# A nanobody interface with immunity protein Imm1

The target, immunity protein Imm1 from Micromonosporaceae: MVGDGVREIHGLPDDMYGHVVETDGAVVQFMLGGGQEPETVDNVDAHIYLDDGAHRYATFFTLDAVREILNKDARTGETGGGRYFWCSDQVIVPEPGVAAMVAAVDEMIRSGDIEVMCSRIEAPEEDGTA

The starting nanobody (VHH): QVQLQESGGGLVQAGGSLRLSCAAAGRTSSIKIVGWFRQAPGKEREFVGTMNRQSRNAYYADSVKGRFIISRDNAKNTVYLQMNSLKPEDTAVYYCAATDSFIFSERQELYWGQGTQVTVSS

Structure prediction before any mutation:
Amino acid sequence: MVGDGVREIHGLPDDMYGHVVETDGAVVQFMLGGGQEPETVDNVDAHIYLDDGAHRYATFFTLDAVREILNKDARTGETGGGRYFWCSDQVIVPEPGVAAMVAAVDEMIRSGDIEVMCSRIEAPEEDGTA
Amino acid sequence: QVQLQESGGGLVQAGGSLRLSCAAAGRTSSIKIVGWFRQAPGKEREFVGTMNRQSRNAYYADSVKGRFIISRDNAKNTVYLQMNSLKPEDTAVYYCAATDSFIFSERQELYWGQGTQVTVSS
Repeated sequence: MVGDGVREIHGLPDDMYGHVVETDGAVVQFMLGGGQEPETVDNVDAHIYLDDGAHRYATFFTLDAVREILNKDARTGETGGGRYFWCSDQVIVPEPGVAAMVAAVDEMIRSGDIEVMCSRIEAPEEDGTA
Repeated sequence: QVQLQESGGGLVQAGGSLRLSCAAAGRTSSIKIVGWFRQAPGKEREFVGTMNRQSRNAYYADSVKGRFIISRDNAKNTVYLQMNSLKPEDTAVYYCAATDSFIFSERQELYWGQGTQVTVSS
């Protein structure tokens, strides 16, 4: 079951936008673009705001979405005409839609994998005020 | 370390289309998000849209959603803003910006281009 509201977590942006889902351990902000629906999206960036205040970034794909990227690159010439796909924060899920992506987040939190698989976004370091 | 150069601005009739380019040079390998802002005379600069360079995902301000499309050509190290169904309200200087983090905001340090003028006549 995905959450039905945004709970209080330190560090959340004042102006949360996109499609926001609350889980037991996090608030997940899916950056849905035009024409994308939560039920069918197969390639989407997400900010993950954990209960302990950590802020992680993940990019969700289905295998079909990755194949579509490679096929497009073959047509356009990018990546040497589709010689590779690379995304440093990728999380491959078996089905489209945010429900599968939230389930992956829940498991990454339960297992501890989220600490090593998704980029941590650091708060900007404050320089001295001299 | 990163230089951005916009091009493609100009004068276009309402309802028309225009494509802006943002070419990146320098140490661009760390850039994660590239995007666009615009500033009309006498107004604050406003967010237009972004693209994650690795995932290709784009996100847009409500005012341009459905009309503007961000795309990329990594071989040319260039991001494009295709602007369709242009309105006089879209008249502004358009700025390309980039960041090596996943937060694309004027409150963060961004690399900035110098801007290109878009004028939409009625």

Residues are numbered sequentially along each chain, not by an antibody scheme. All structures are predictions, and the outcomes are computed from them rather than measured.

The site spans target strands bearing Asn43, Asp45 and Tyr57, a helix bearing Asp73, and adjoining loops. The nanobody's CDR2 hydrogen-bonds to these strands and to target Ser88, while its Arg56 forms salt bridges with target Asp73 and Glu78. From CDR3, Phe102 and Ile103 rest against target Ile121. Each design is built on, and compared with, the best so far, called the incumbent.

## CDR2 and its neighbors

With Ala58Thr in CDR2, predicted binding is essentially unchanged. The alanine only grazes target Gly33, and the threonine does little more along target Met31, Leu32 and Gly33. Although the pose shifts and framework Asn74 gains contact with target Glu78, the starting design remains the incumbent.

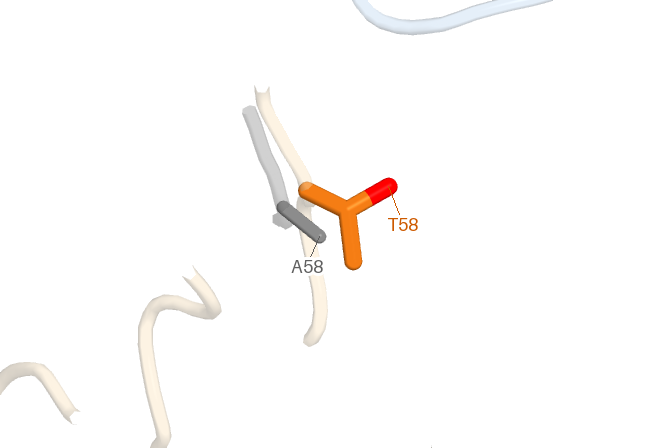
Ala58Thr, with the old side chain in gray and the new in orange; target residues, blue in the close-ups, are too distant to appear here. Dashes in these pictures mark polar contacts in a single prediction; some don't hold up in repeat predictions, and the text doesn't count them.

Ala58Leu/Phe102Trp is predicted to bind more tightly and becomes the incumbent. Leu58 has no lasting contact with the target. In CDR3, the tryptophan retains the phenylalanine's packing on target Tyr57 and Ile121, though not on Asp89 and Ser119. Elsewhere, binder Ile33 meets target His10, and binder Tyr59 hydrogen-bonds to the backbone of target Met31. The broad indole plausibly suits this aromatic and aliphatic patch, but neither substitution is tested alone.

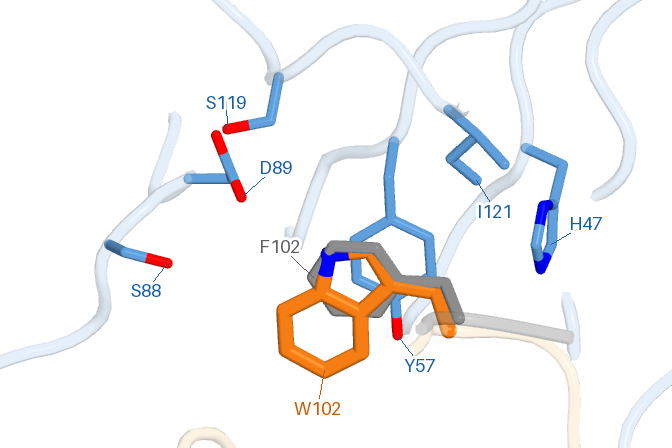
Phe102Trp beside target His47, Tyr57, Asp89 and Ile121.

The modelled interaction gets weaker with Ile33Lys in CDR1, which is not kept. Packing on target His10 gives way to a hydrogen bond with target Tyr57, while binder Asn52 loses its own bond to that tyrosine and the pose shifts. The lysine may be competing for a partner that CDR2 already serves.

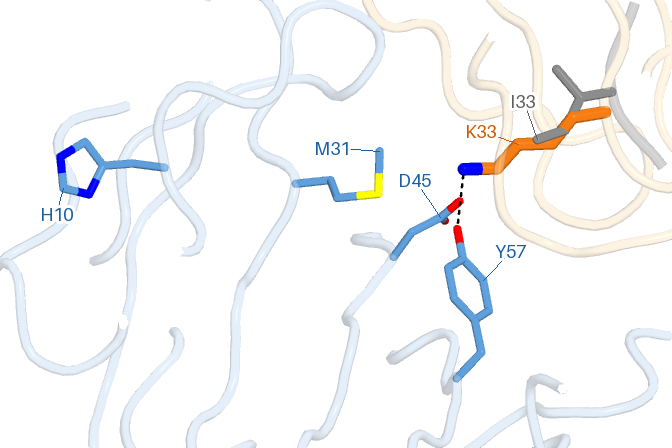
Ile33Lys with target His10, Met31, Asp45 and Tyr57.

Tyr59Phe in CDR2 is predicted to impair binding, so the tyrosine stays. The ring still packs on target Tyr17 and Met31 in a shifted pose, but the hydrogen bonds to target Asp45 and the Met31 backbone disappear. Since only a hydroxyl is removed, this position appears to need polar anchoring as well as an aromatic surface.

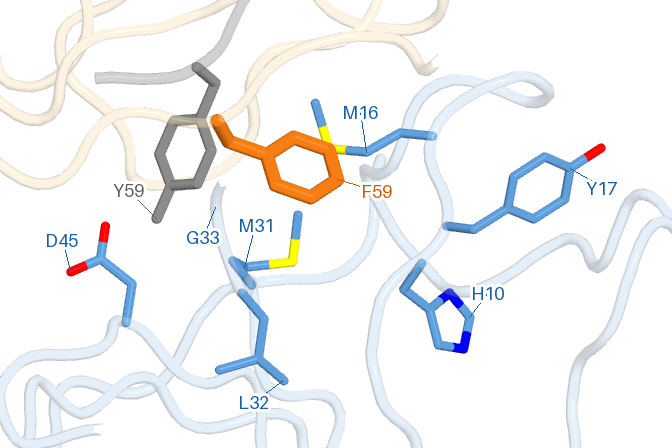
Tyr59Phe near target Tyr17, Met31, Leu32 and Asp45.

Gln54Thr/Asn57Asp is computed to be strongly unfavorable, and no reliable pose emerges. In the incumbent, Gln54 lies against target Trp86 and Cys87 and hydrogen-bonds to Ser88, while Asn57 bonds to target Asn43 and Asp45. Threonine may be too short for the first role, and aspartate would put a negative charge beside Asp45. Either could account for the result.

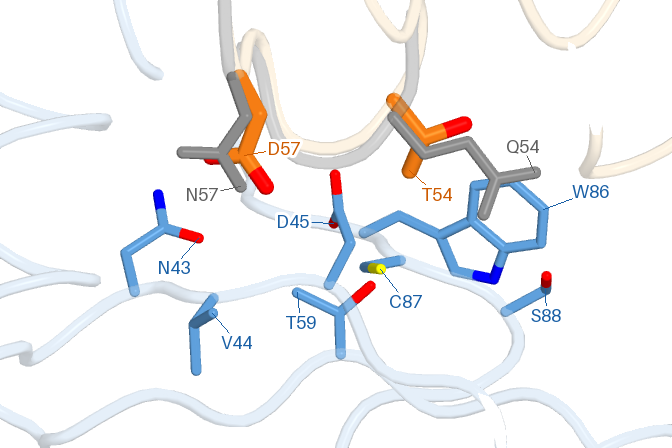
Gln54Thr/Asn57Asp laid onto the incumbent's pose, near target Asn43, Asp45, Cys87 and Ser88.

## The CDR3 edge and the polar center

Gln108Tyr in CDR3 strengthens the modelled interaction and is carried forward. The glutamine has no stable partner, whereas the tyrosine packs on target His10 and Pro124, even as binder Ile33 loses touch with His10. Aromatic rings pair well with proline and histidine, so the gain probably comes from covering more of this surface.

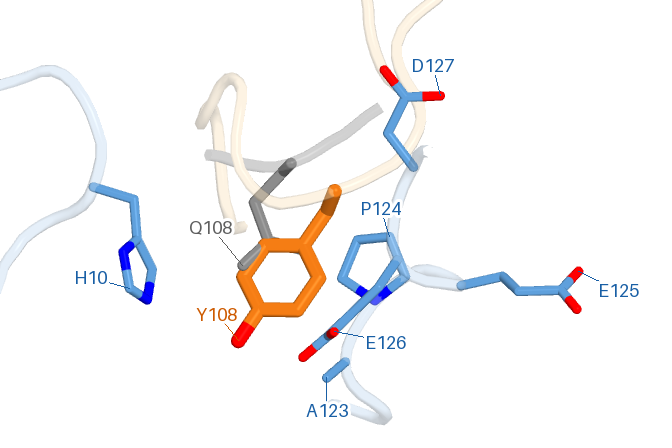
Gln108Tyr beside target His10, Ala123 and Pro124.

Tyr59Phe/Tyr108Phe is predicted to bind more weakly and is set aside. Phe59 packs around target Met31 but again lacks the bonds to Asp45 and the Met31 backbone. Phe108 keeps target Pro124 and loses His10. Because Tyr59Phe is unfavorable alone, this design says little about the hydroxyl at position 108.

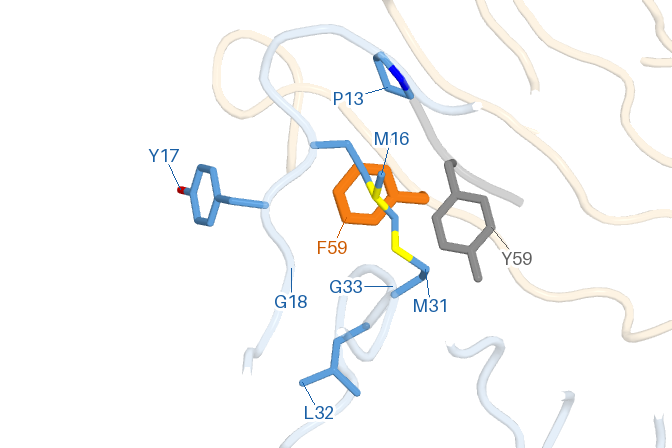
Tyr59Phe among target Pro13, Met16, Met31 and Leu32.

Predicted binding falls sharply with Asn52Gly/Ile103Val, for which the complex cannot be placed with confidence. Glycine removes the CDR2 amide that hydrogen-bonds to target Asp45 and Tyr57. Valine shortens a CDR3 side chain that packs on target His10, His55 and Ile121. Both losses are plausible causes, and they cannot be separated here.

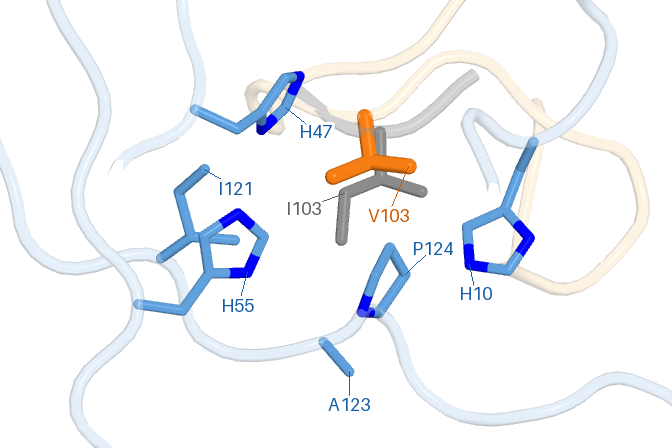
Ile103Val laid onto the incumbent's pose, near target His10, His55 and Ile121.

Asn57Tyr/Arg107Thr is also predicted to impair binding severely, with no dependable pose. A bulky ring replaces the compact amide bonded to target Asn43 and Asp45, and might crowd the strand. In CDR3, threonine cannot reproduce the arginine's salt bridge with target Glu8. This design alone does not show which matters more.

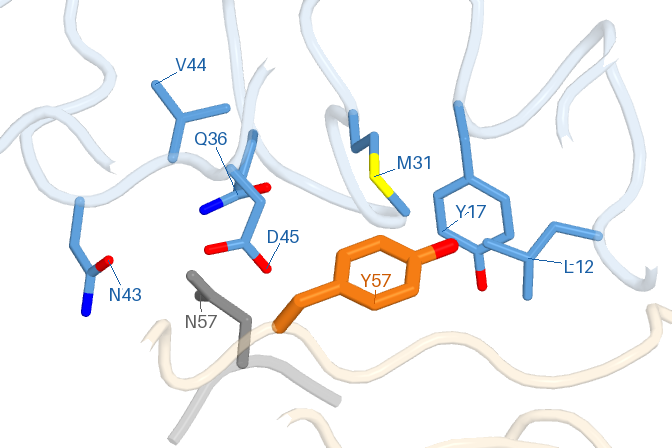
Asn57Tyr laid onto the incumbent's pose, near target Met31, Asn43, Val44 and Asp45.

For Asn52Asp/Gln54Thr, the modelled interaction is far weaker and the pose uncertain. Asn52 can donate a hydrogen bond to target Asp45, whereas aspartate would be expected to repel it. Thr54 may again fall short of target Ser88, but it has only been tried alongside a new acid, so its own cost is unknown.

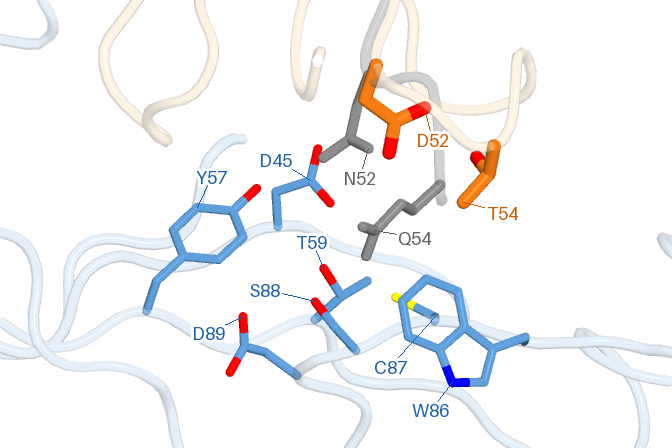
Asn52Asp/Gln54Thr laid onto the incumbent's pose, near target Asp45, Tyr57, Cys87 and Ser88.

Asn57Thr/Phe104Leu is computed to be highly unfavorable, and the incumbent stands. Thr57 packs along target Asn43, Val44 and Asp45 and still hydrogen-bonds to Asp45, but no longer to Asn43. Binder Tyr59 also loses its bond to Asp45. In CDR3, Phe104 only brushes target His10 and Gly11, and leucine makes no persistent contact, so the disturbed CDR2 network is the likelier cause.

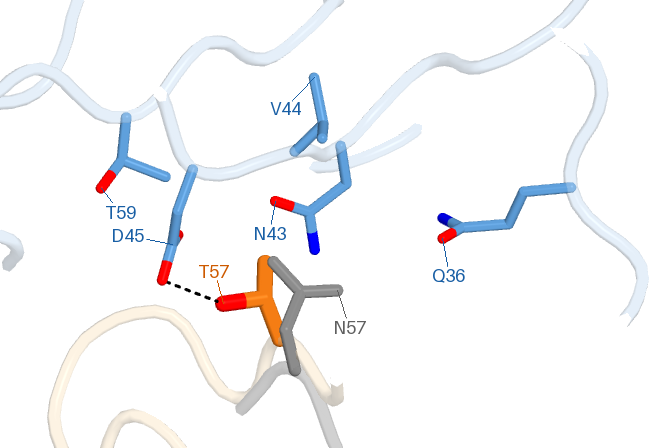
Asn57Thr against target Asn43, Val44 and Asp45.

## The flanks of CDR2 and the CDR3 patch

Tyr59Arg/Ile103Phe is predicted to bind much more weakly. Arg59 hydrogen-bonds to the backbone of target Met31 and Leu32 but lacks the tyrosine's packing and its bond to Asp45. Phe103 leaves target His10, His55 and Ile121 for Met31 and His47. The pose shifts and binder Gln54 loses its hold on target Cys87 and Ser88, a loss that new contacts with the target helix apparently cannot repay.

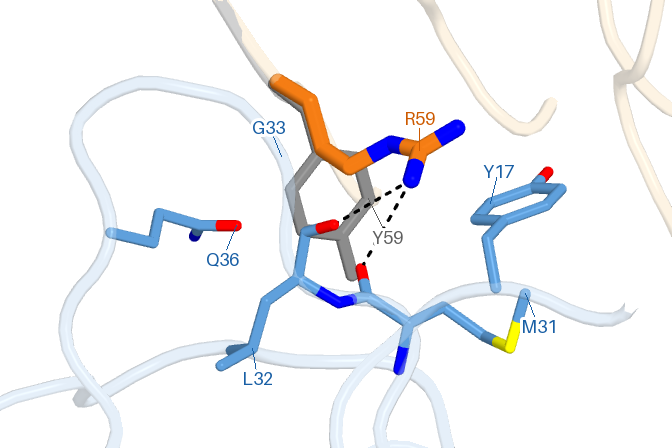
Tyr59Arg near target Tyr17, Met31 and Leu32, with the incumbent laid onto the new pose.

Tyr59Phe/Ser105Arg weakens the modelled interaction and is not retained. In a shifted pose, CDR3 position 105 trades contact with target His10 for packing on Pro13 and a salt bridge with Asp15. Phe59 once more keeps its packing but forfeits the tyrosine's hydrogen bonds, and the new ion pair does not appear to compensate.

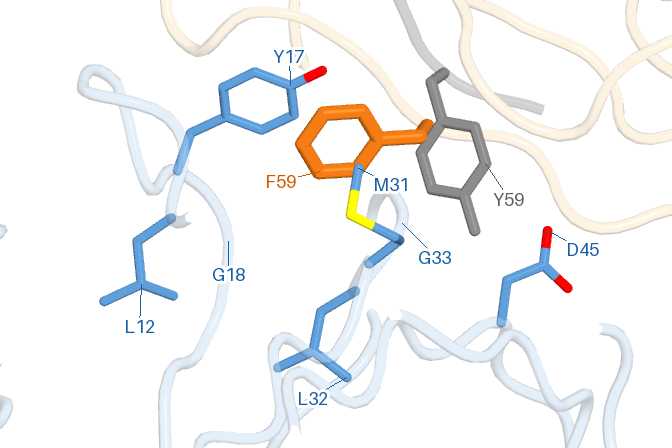
Tyr59Phe beside target Tyr17, Gly18, Met31 and Asp45.

A large predicted loss of binding follows Arg56Asn/Phe104Tyr. Arg56 packs on target Ile69 and pairs with Asp73 and Glu78, whereas the short, neutral asparagine merely skims Ile69 and Lys72. Tyr104 finds no regular partner. Binder Tyr59 also loses its bond to target Asp45, and binder Arg72 comes near the like-charged target Lys72. The missing salt bridges are the most direct explanation, though not an isolated one.

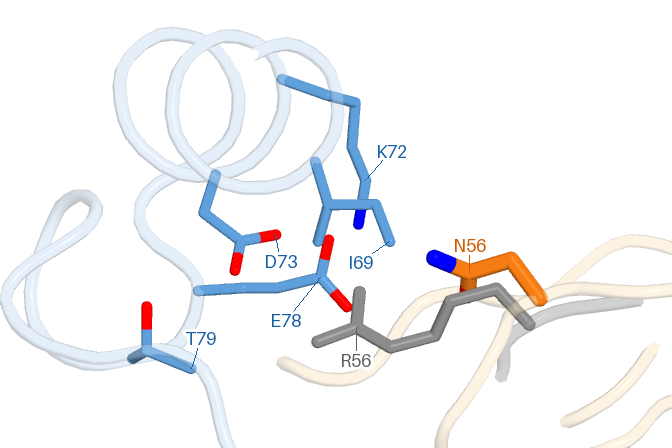
Arg56Asn near target Ile69, Lys72, Asp73 and Glu78.

Arg107Ser leaves predicted binding about the same, and the incumbent is retained. The salt bridge with target Glu8 disappears, and serine makes only glancing contact with target Pro124. This ion pair therefore seems dispensable, which points to Asn57Tyr as the more probable cause of the loss with Asn57Tyr/Arg107Thr.

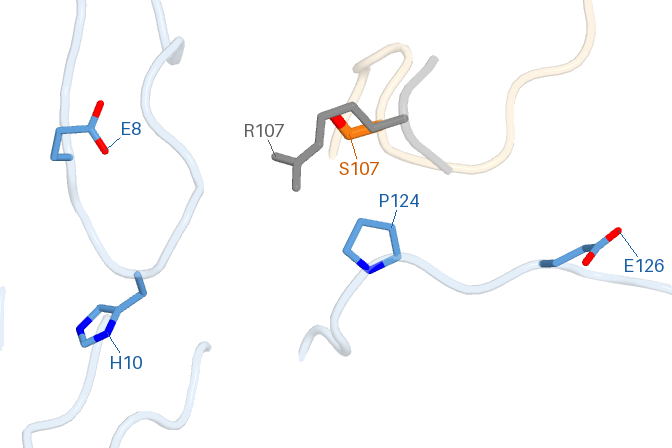
Arg107Ser with target Glu8, His10, Pro124 and Glu126.

With Tyr59Val/Trp102Ile, the modelled interaction gets much weaker. Val59 retains only packing on target Met31. Ile102 packs on target His47, Tyr57 and Ile121 but cannot make the hydrogen bond to Asp89 that Trp102 shows in the incumbent. As the pose shifts, binder Asn57 loses its bonds to target Asn43 and Asp45, and Arg56 parts from target Glu78. One or both aromatic residues may help hold CDR2 in register.

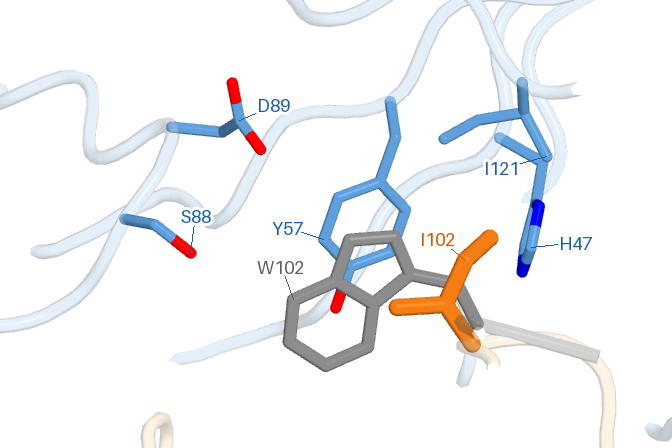
Trp102Ile beside target His47, Tyr57, Asp89 and Ile121.

Ile33Met/Phe104Leu is predicted to improve binding and becomes the incumbent. Neither new side chain touches the target consistently, so their contacts do not explain the gain. The effect may be indirect, since binder Ile103 now packs on target His47 and Arg107 on target Pro124. The presence of Phe104Leu here also suggests that Asn57Thr was the costly half of their earlier pairing.

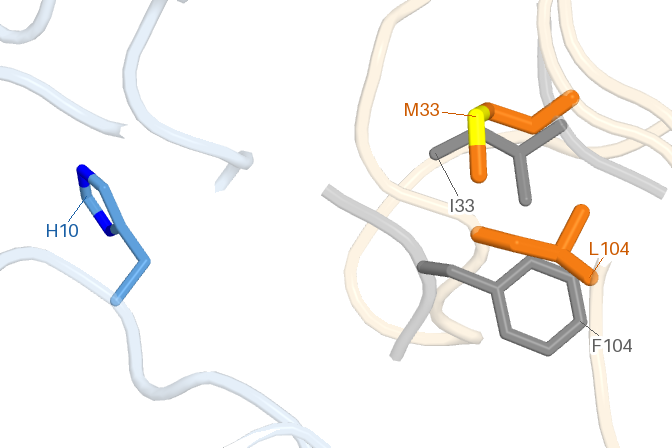
Ile33Met/Phe104Leu with target His10.

Ile103Thr/Tyr108Leu is computed to be markedly unfavorable and is not adopted. The smaller, polar Thr103 touches target Gly11 in place of His47 and Ile121. Tyr108 packs on target Pro124 and, in this incumbent, hydrogen-bonds to the Glu122 backbone, whereas leucine scarcely reaches the proline. Binder Arg107 loses Pro124 too, suggesting that CDR3 loosens along this whole edge.

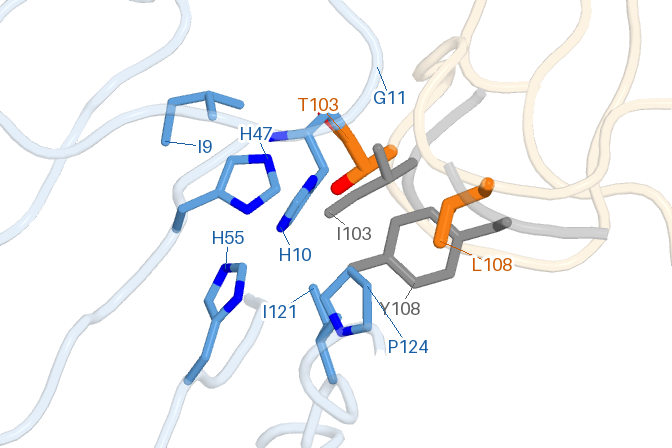
Ile103Thr/Tyr108Leu near target Gly11, His47, Ile121 and Pro124.

## What the target favors

The best design carries Ile33Met/Ala58Leu/Phe102Trp/Phe104Leu/Gln108Tyr. Its interface is modelled with confidence, and it is predicted to bind far more tightly than the starting nanobody.

Its sequence: QVQLQESGGGLVQAGGSLRLSCAAAGRTSSIKMVGWFRQAPGKEREFVGTMNRQSRNLYYADSVKGRFIISRDNAKNTVYLQMNSLKPEDTAVYYCAATDSWILSERYELYWGQGTQVTVSS

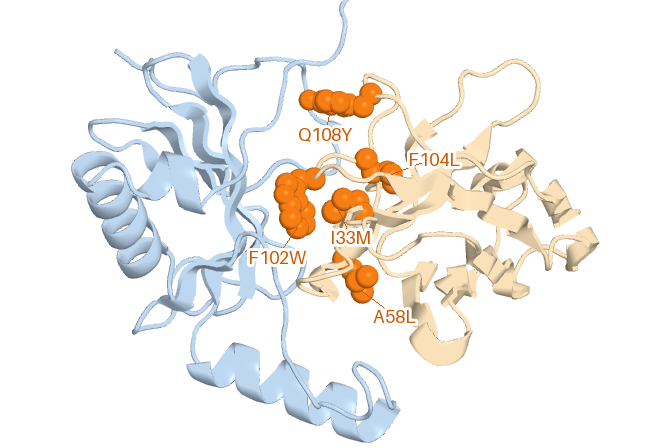
The final complex, with the target in pale blue, the binder in pale orange and the substituted side chains as orange spheres.

The predictions favor neutral hydrogen-bond donors around target Asp45: binder Asn52, Ser55, Asn57 and Tyr59. Position 59 appears to need both ring and hydroxyl. On either side, Gln54 reaches target Ser88, and the long, positive Arg56 meets target Asp73 and Glu78, with framework Arg72 and Asn74 also engaging Glu78.

In CDR3, the models favor tryptophan at 102 against target Tyr57, Asp89 and Ile121, isoleucine at 103 against His47 and Ile121, and tyrosine at 108 over Pro124. Binder positions 58 and 107 seem more permissive, and the final design has nonpolar residues at 33 and 104 without lasting target contact.

The predictions argue most directly against lysine at binder position 33 and phenylalanine at 59. With less certainty, because the substitutions came in pairs, they also disfavor acids facing target Asp45, replacement of Asn52, Asn57 or Ile103, a shorter side chain at 54, a neutral one at 56, and aliphatic residues at 102 or 108. New peripheral contacts are not predicted to make up for a disrupted CDR2 hydrogen-bond network.